A three-helix minibinder against an N-acetylglutamate synthase

A tyrosine on a surface strand marked the site studied here, on a GNAT-family N-acetylglutamate synthase from Hyphomicrobiales. Valine and isoleucine side chains lay nearby, and a helix bearing aspartate, glycine and arginine ran alongside. All structures and binding effects were computed with a model, and none was measured.

Target sequence: MPDSIVLRQAAASDRDALVAMQRAAYEPNRTIIGGTPTPLSWDYDAVLDEWEVWLAEDEAGLCGALILEARPDELYIQSVAVAPAAKGRGVGNRLLAYDERRALQTSRDRLTLTANALMTFNIDWYGRKGFVVYEIEMIGQRRRVHMAKALHASALPPP

Starting binder: SEESKAEEMLDVAAEVIAEEQGIDHDSLSDEEKRELVNEYIANGGSYLEVVIEAQARIQERRRRQ

Below, a residue written like Y134 belongs to the target unless assigned to the binder, and swaps are always in the binder. Each candidate was built from and compared with the current lead, initially the starting design.

The first candidate combined G to K at position 45, Y to W at 47 and Q to L at 55. The loop glycine had grazed D124. On the third helix, the tyrosine had lain against G127, V133 and M147 and hydrogen-bonded to V133's backbone, while the glutamine bonded to I136's. The predicted effect was strongly negative. No reliable complex emerged, leaving the responsible swap unknown.

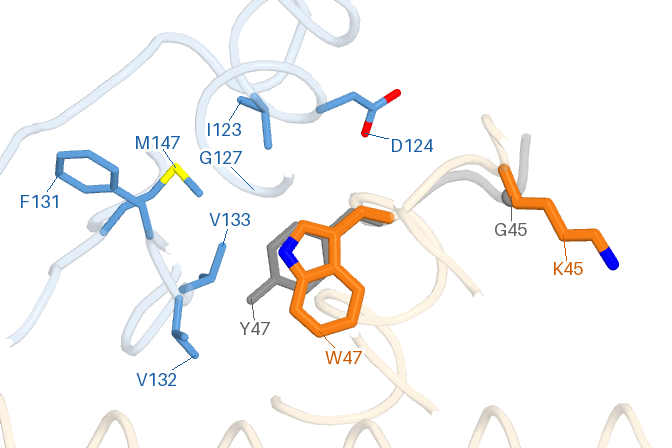
Y to W at 47 and G to K at 45 near the target's D124, G127, V133 and M147, with old side chains gray, new ones orange and target residues blue. Dashes in these pictures mark polar contacts in a single prediction; some don't hold up in repeat predictions, and the text doesn't count them.

Y to L at position 47 changed that tyrosine alone, including the main-chain hydrogen bond it made to D124. Computed binding went down. Leucine only brushed the same surface and made neither hydrogen bond, suggesting that the ring's reach and its hydroxyl both mattered.

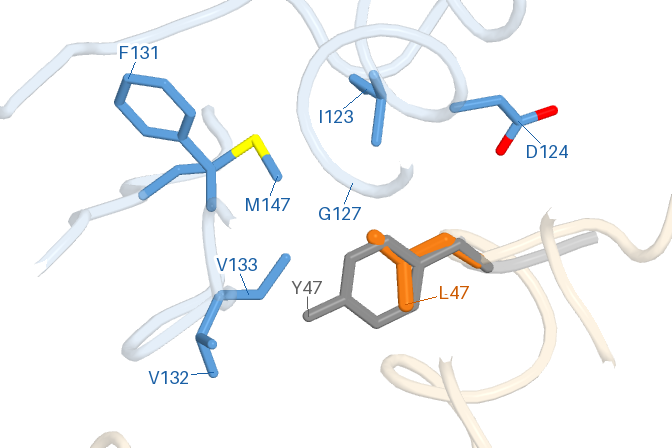
Y to L at 47 beside the target's I123, D124, G127, V133 and M147.

I to E at position 52 replaced a third-helix residue resting against I136 and R143. The swap was predicted to be harmless but no improvement, so the lead stayed. Glutamate still met I136 and formed a salt bridge with R143, perhaps offsetting the cost of a less hydrophobic side chain.

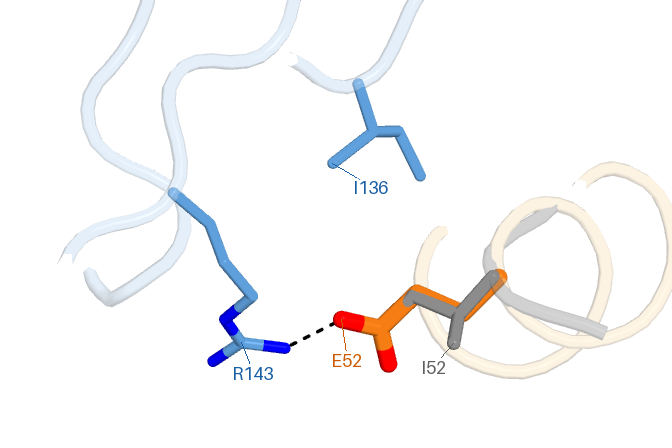
I to E at 52 with the target's I136 and R143.

Next came E to A at position 2, A to F at 6 and Q to F at 55. The first-helix glutamate had paired with R110 and hydrogen-bonded to Y134, the alanine had skimmed V132 to Y134, and the glutamine had held I136. Predicted affinity fell sharply. The binder could not be placed with confidence; the new rings may have crowded the strand.

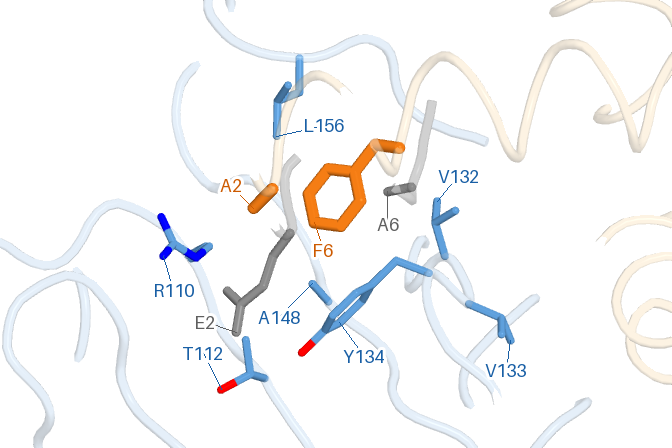
E to A at 2 and A to F at 6 near the target's R110, V132, V133 and Y134.

I to W at position 52 put a large ring where isoleucine met I136 and R143. This candidate was expected to be a weaker binder. Tryptophan reached both residues, but binder I41 lost R128 and binder Y47 lost its bond to D124, as though the bulk had displaced the binder.

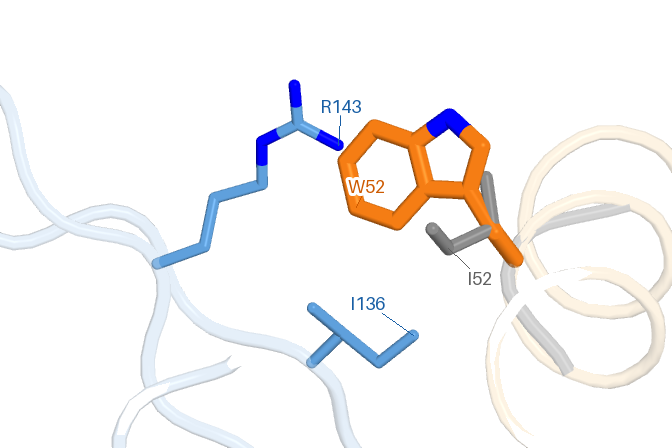
I to W at 52 against the target's I136 and R143.

K to Y at position 5 removed a first-helix lysine that lay along Y134 and formed a salt bridge with E135. Computed binding dropped steeply. No dependable arrangement was found, possibly because a rigid ring could not lie where the flexible chain had.

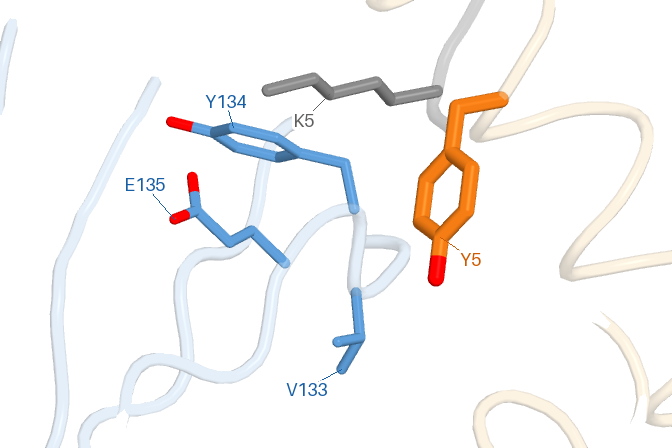
K to Y at 5 beside the target's V133, Y134 and E135.

E to P at position 3 came with A to S at 42, on the second helix; neither original residue touched the target consistently. The predicted effect was positive, and this became the current lead. Serine grazed R128 and binder Y47 gained I123, although binder E2 lost its hydrogen bond to Y134. Proline, which often suits a helix's first turn, made no lasting contact. These small shifts did not clearly explain the gain.

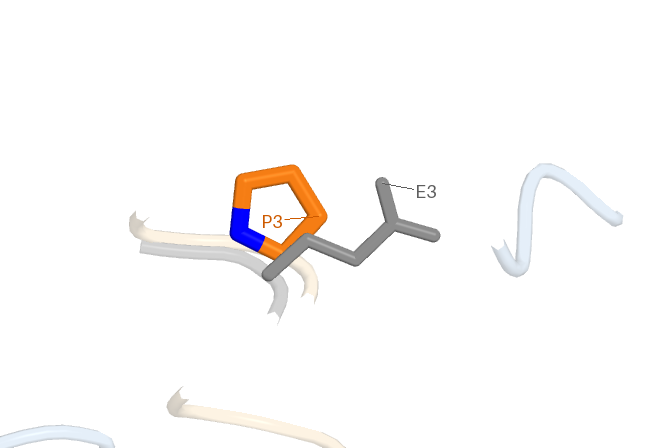
E to P at 3, with no target residue close enough to draw.

Another candidate joined K to R at position 5, A to L at 6 and I to L at 41. The lysine had engaged Y134 and E135, the alanine had skimmed V132 and Y134, and the second-helix isoleucine had covered D124, G127 and R128. The set was predicted to be very harmful. It yielded no trustworthy complex, so no single swap could be blamed.

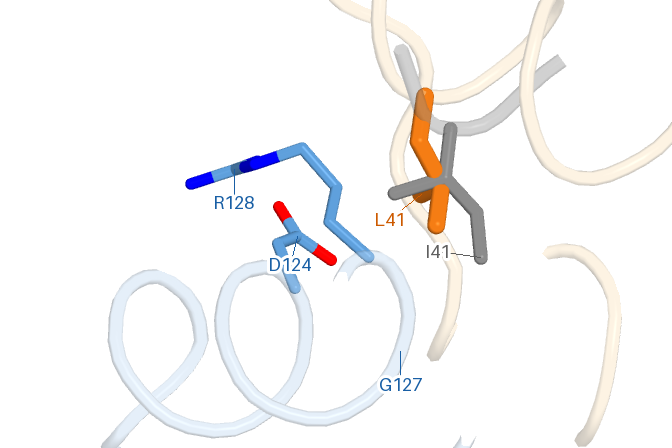
I to L at 41 facing the target's D124, G127 and R128.

E to L at position 2, K to S at 5 and I to V at 41 altered residues touching R110 and Y134, Y134 and E135, and the target helix, respectively. Predicted affinity fell a long way. Leucine moved to A148, K149 and A150, serine scarcely reached Y134, and valine lost G127. New contacts from the binder's tip to D109 apparently did not compensate.

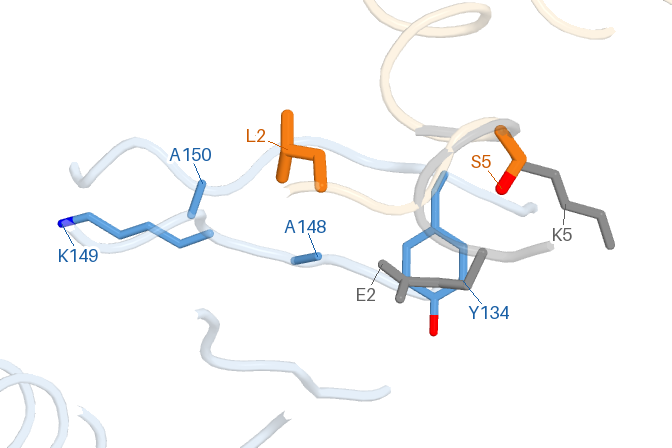
E to L at 2 and K to S at 5 near the target's Y134, A148, K149 and A150, with the old binder laid onto the new pose.

I to V at position 41 was then made alone, shortening the side chain over D124, G127 and R128. Computed binding went far down. Valine only brushed those residues, and binder Y47 lost I123. Since glycine has no side chain, isoleucine's extra carbon probably helped fill the hollow above G127.

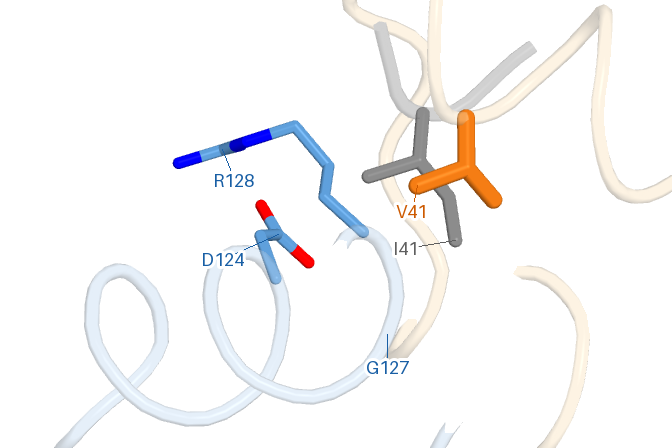
I to V at 41 over the target's D124, G127 and R128.

I to L at position 52 and Q to N at 55 changed neighbours that both leaned on I136, the isoleucine also touching R143. The predicted effect was negative. Leucine kept those contacts, but asparagine, one carbon shorter than glutamine, missed the hydrogen bond to I136's backbone. That loss was a plausible cause, though contacts elsewhere shifted too.

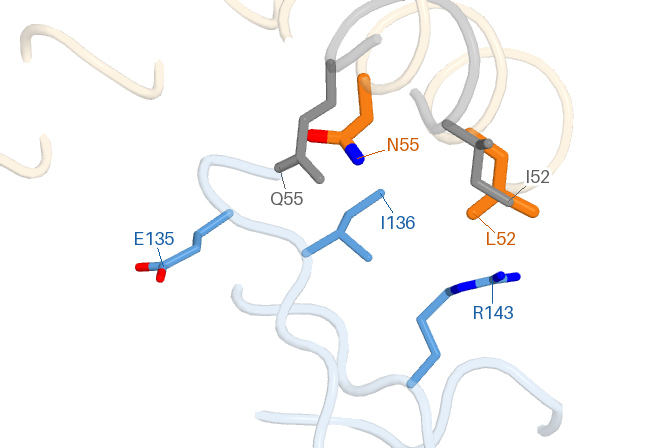
I to L at 52 and Q to N at 55 by the target's E135, I136 and R143.

E to I at position 2 replaced a glutamate that touched Y134 and paired with R110 but sat near the like charge of E74. Predicted affinity rose, and the candidate took over as the current lead. Isoleucine rested on Y134, and binder P3 now met R110. Removing the repulsion while keeping a nonpolar contact probably outweighed the lost salt bridge.

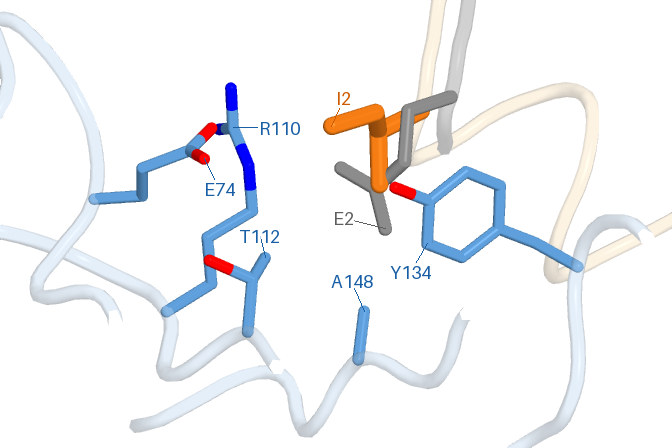
E to I at 2 among the target's E74, R110 and Y134.

I to V at position 41 returned with Q to M at 55, affecting contacts with the target helix and I136. The result was expected to be a much weaker binder. Valine lost G127, and methionine touched I136 without the hydrogen bond. Valine's earlier result suggested that it could explain much of the decline.

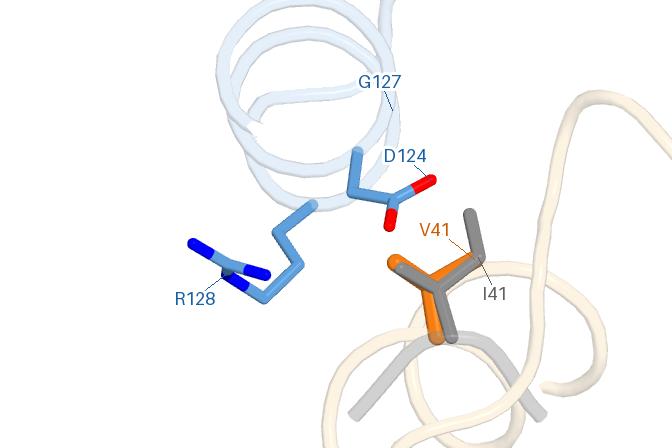
I to V at 41 beside the target's D124, G127 and R128.

I to V at position 2, M to Y at 9 and L to K at 48 followed. The old residues had touched Y134, V133 and Y134, and the loop residue A117, respectively. Computed binding fell heavily. The binder adopted a different pose, with valine out of contact, tyrosine on V132 and lysine against Y134 and paired with E74. The original nonpolar fit had presumably been disrupted.

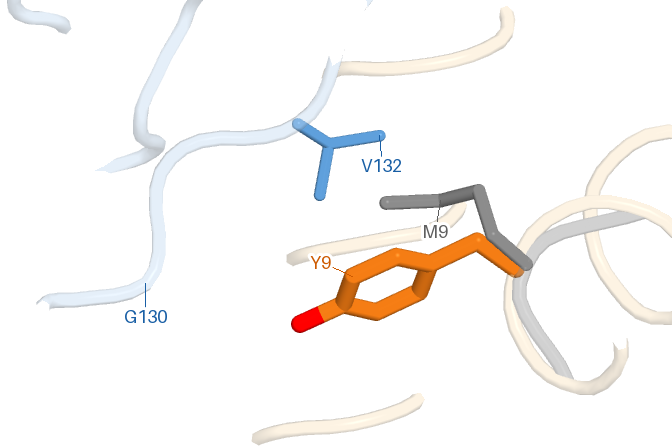
M to Y at 9 near the target's G130 and V132, with the old binder laid onto the new pose.

V to A at position 12 trimmed a first-helix residue with no persistent target contact. Predicted affinity hardly moved, and the lead was retained. Alanine also stayed clear of the target, which probably explained the indifference.

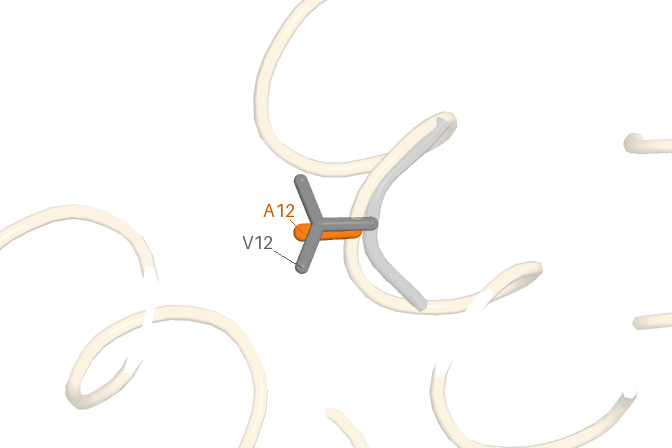
V to A at 12, with no target residue near enough to draw.

M to Y at position 9, I to H at 52 and Q to L at 55 changed residues lining the strand from V133 to I136. Together they were predicted to be severely harmful. Tyrosine kept V133 and Y134, but histidine only grazed I136 and R143, and leucine could not hydrogen-bond to I136. Looser attachment of the third helix may have been responsible.

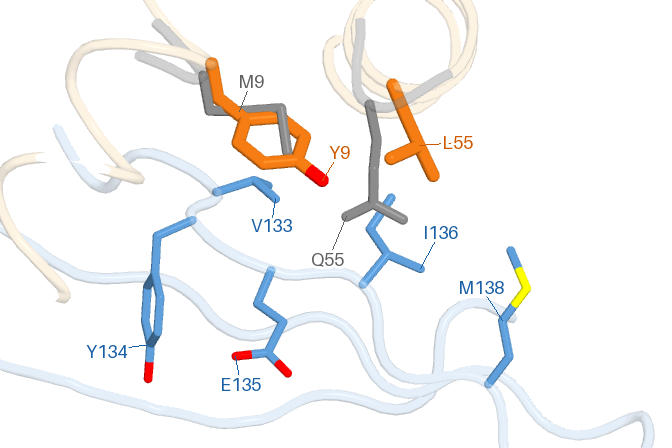
M to Y at 9 and Q to L at 55 along the target's V133, Y134, E135 and I136.

K to M at position 5 took the charge from the residue touching Y134 and paired with E135. The predicted effect was neutral, and the lead stood. Methionine lay against both residues, suggesting that a long, slender chain mattered more than the salt bridge.

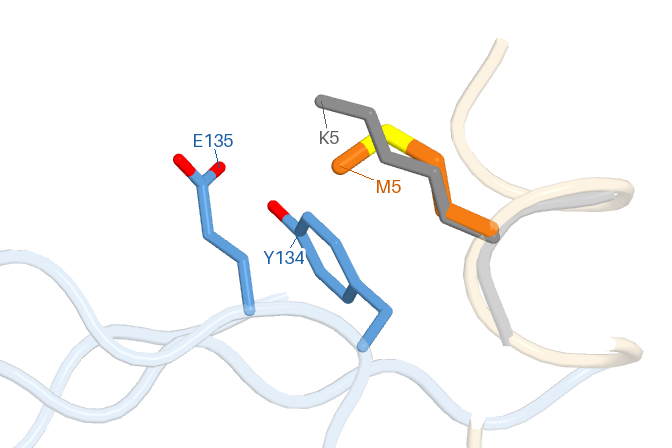
K to M at 5 against the target's Y134 and E135.

K to M at position 5 then accompanied E to S at 7 and N to I at 38. The lysine had engaged Y134 and E135, the glutamate had no regular partner, and the second-helix asparagine had skimmed G127 and R128. The combination was predicted to be helpful and became the current lead. Methionine behaved as before, serine stayed off the target, and isoleucine settled against R128. That contact, plausibly with arginine's nonpolar stem, was the likeliest contributor, although it was never tested alone.

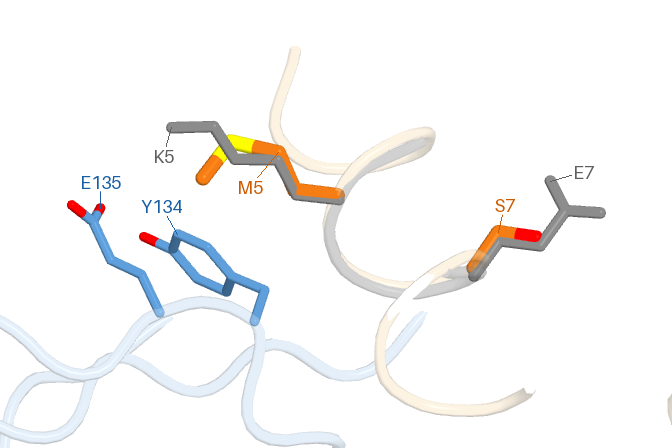
K to M at 5 and E to S at 7, with the target's Y134 and E135.

This candidate was the best overall, carrying I2, P3, M5, S7, I38 and S42 as its changes. It had a confidently modelled interface and was expected to be a far stronger binder than the starting design.

Final binder: SIPSMASEMLDVAAEVIAEEQGIDHDSLSDEEKRELVIEYISNGGSYLEVVIEAQARIQERRRRQ

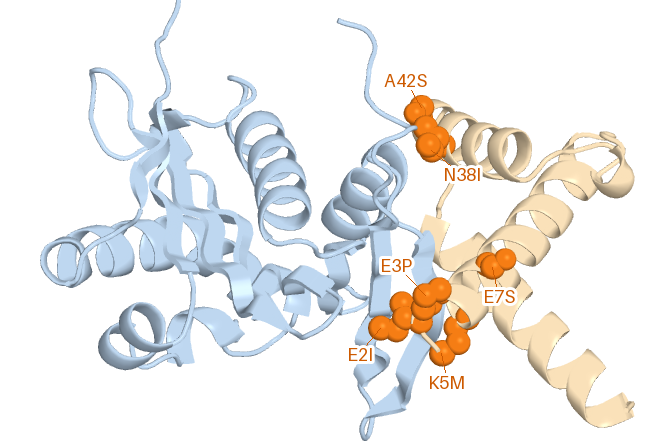
The final complex, with the target pale blue, the binder pale orange and side chains differing from the start as orange spheres.

The predictions favored a largely nonpolar face secured by hydrogen bonds to the target's backbone. Binder Y47 spanned the target's helix and strand, and binder I41 covered G127; shortening either was unfavorable. Around Y134, the favored binder residues were isoleucine rather than glutamate at 2, a flexible lysine or methionine at 5, and methionine at 9. Glutamine at 55, bonding to I136, and isoleucine at 38, against R128, were supported only by combined swaps. Position 52 accepted isoleucine or glutamate, while binder L48 and V51 supplied nonpolar contacts with A117 and the strand. The features to avoid, by these predictions, were aromatic rings at 5 or 52, negative charge beside E74, and loss of the hydrogen bonds to the target's backbone.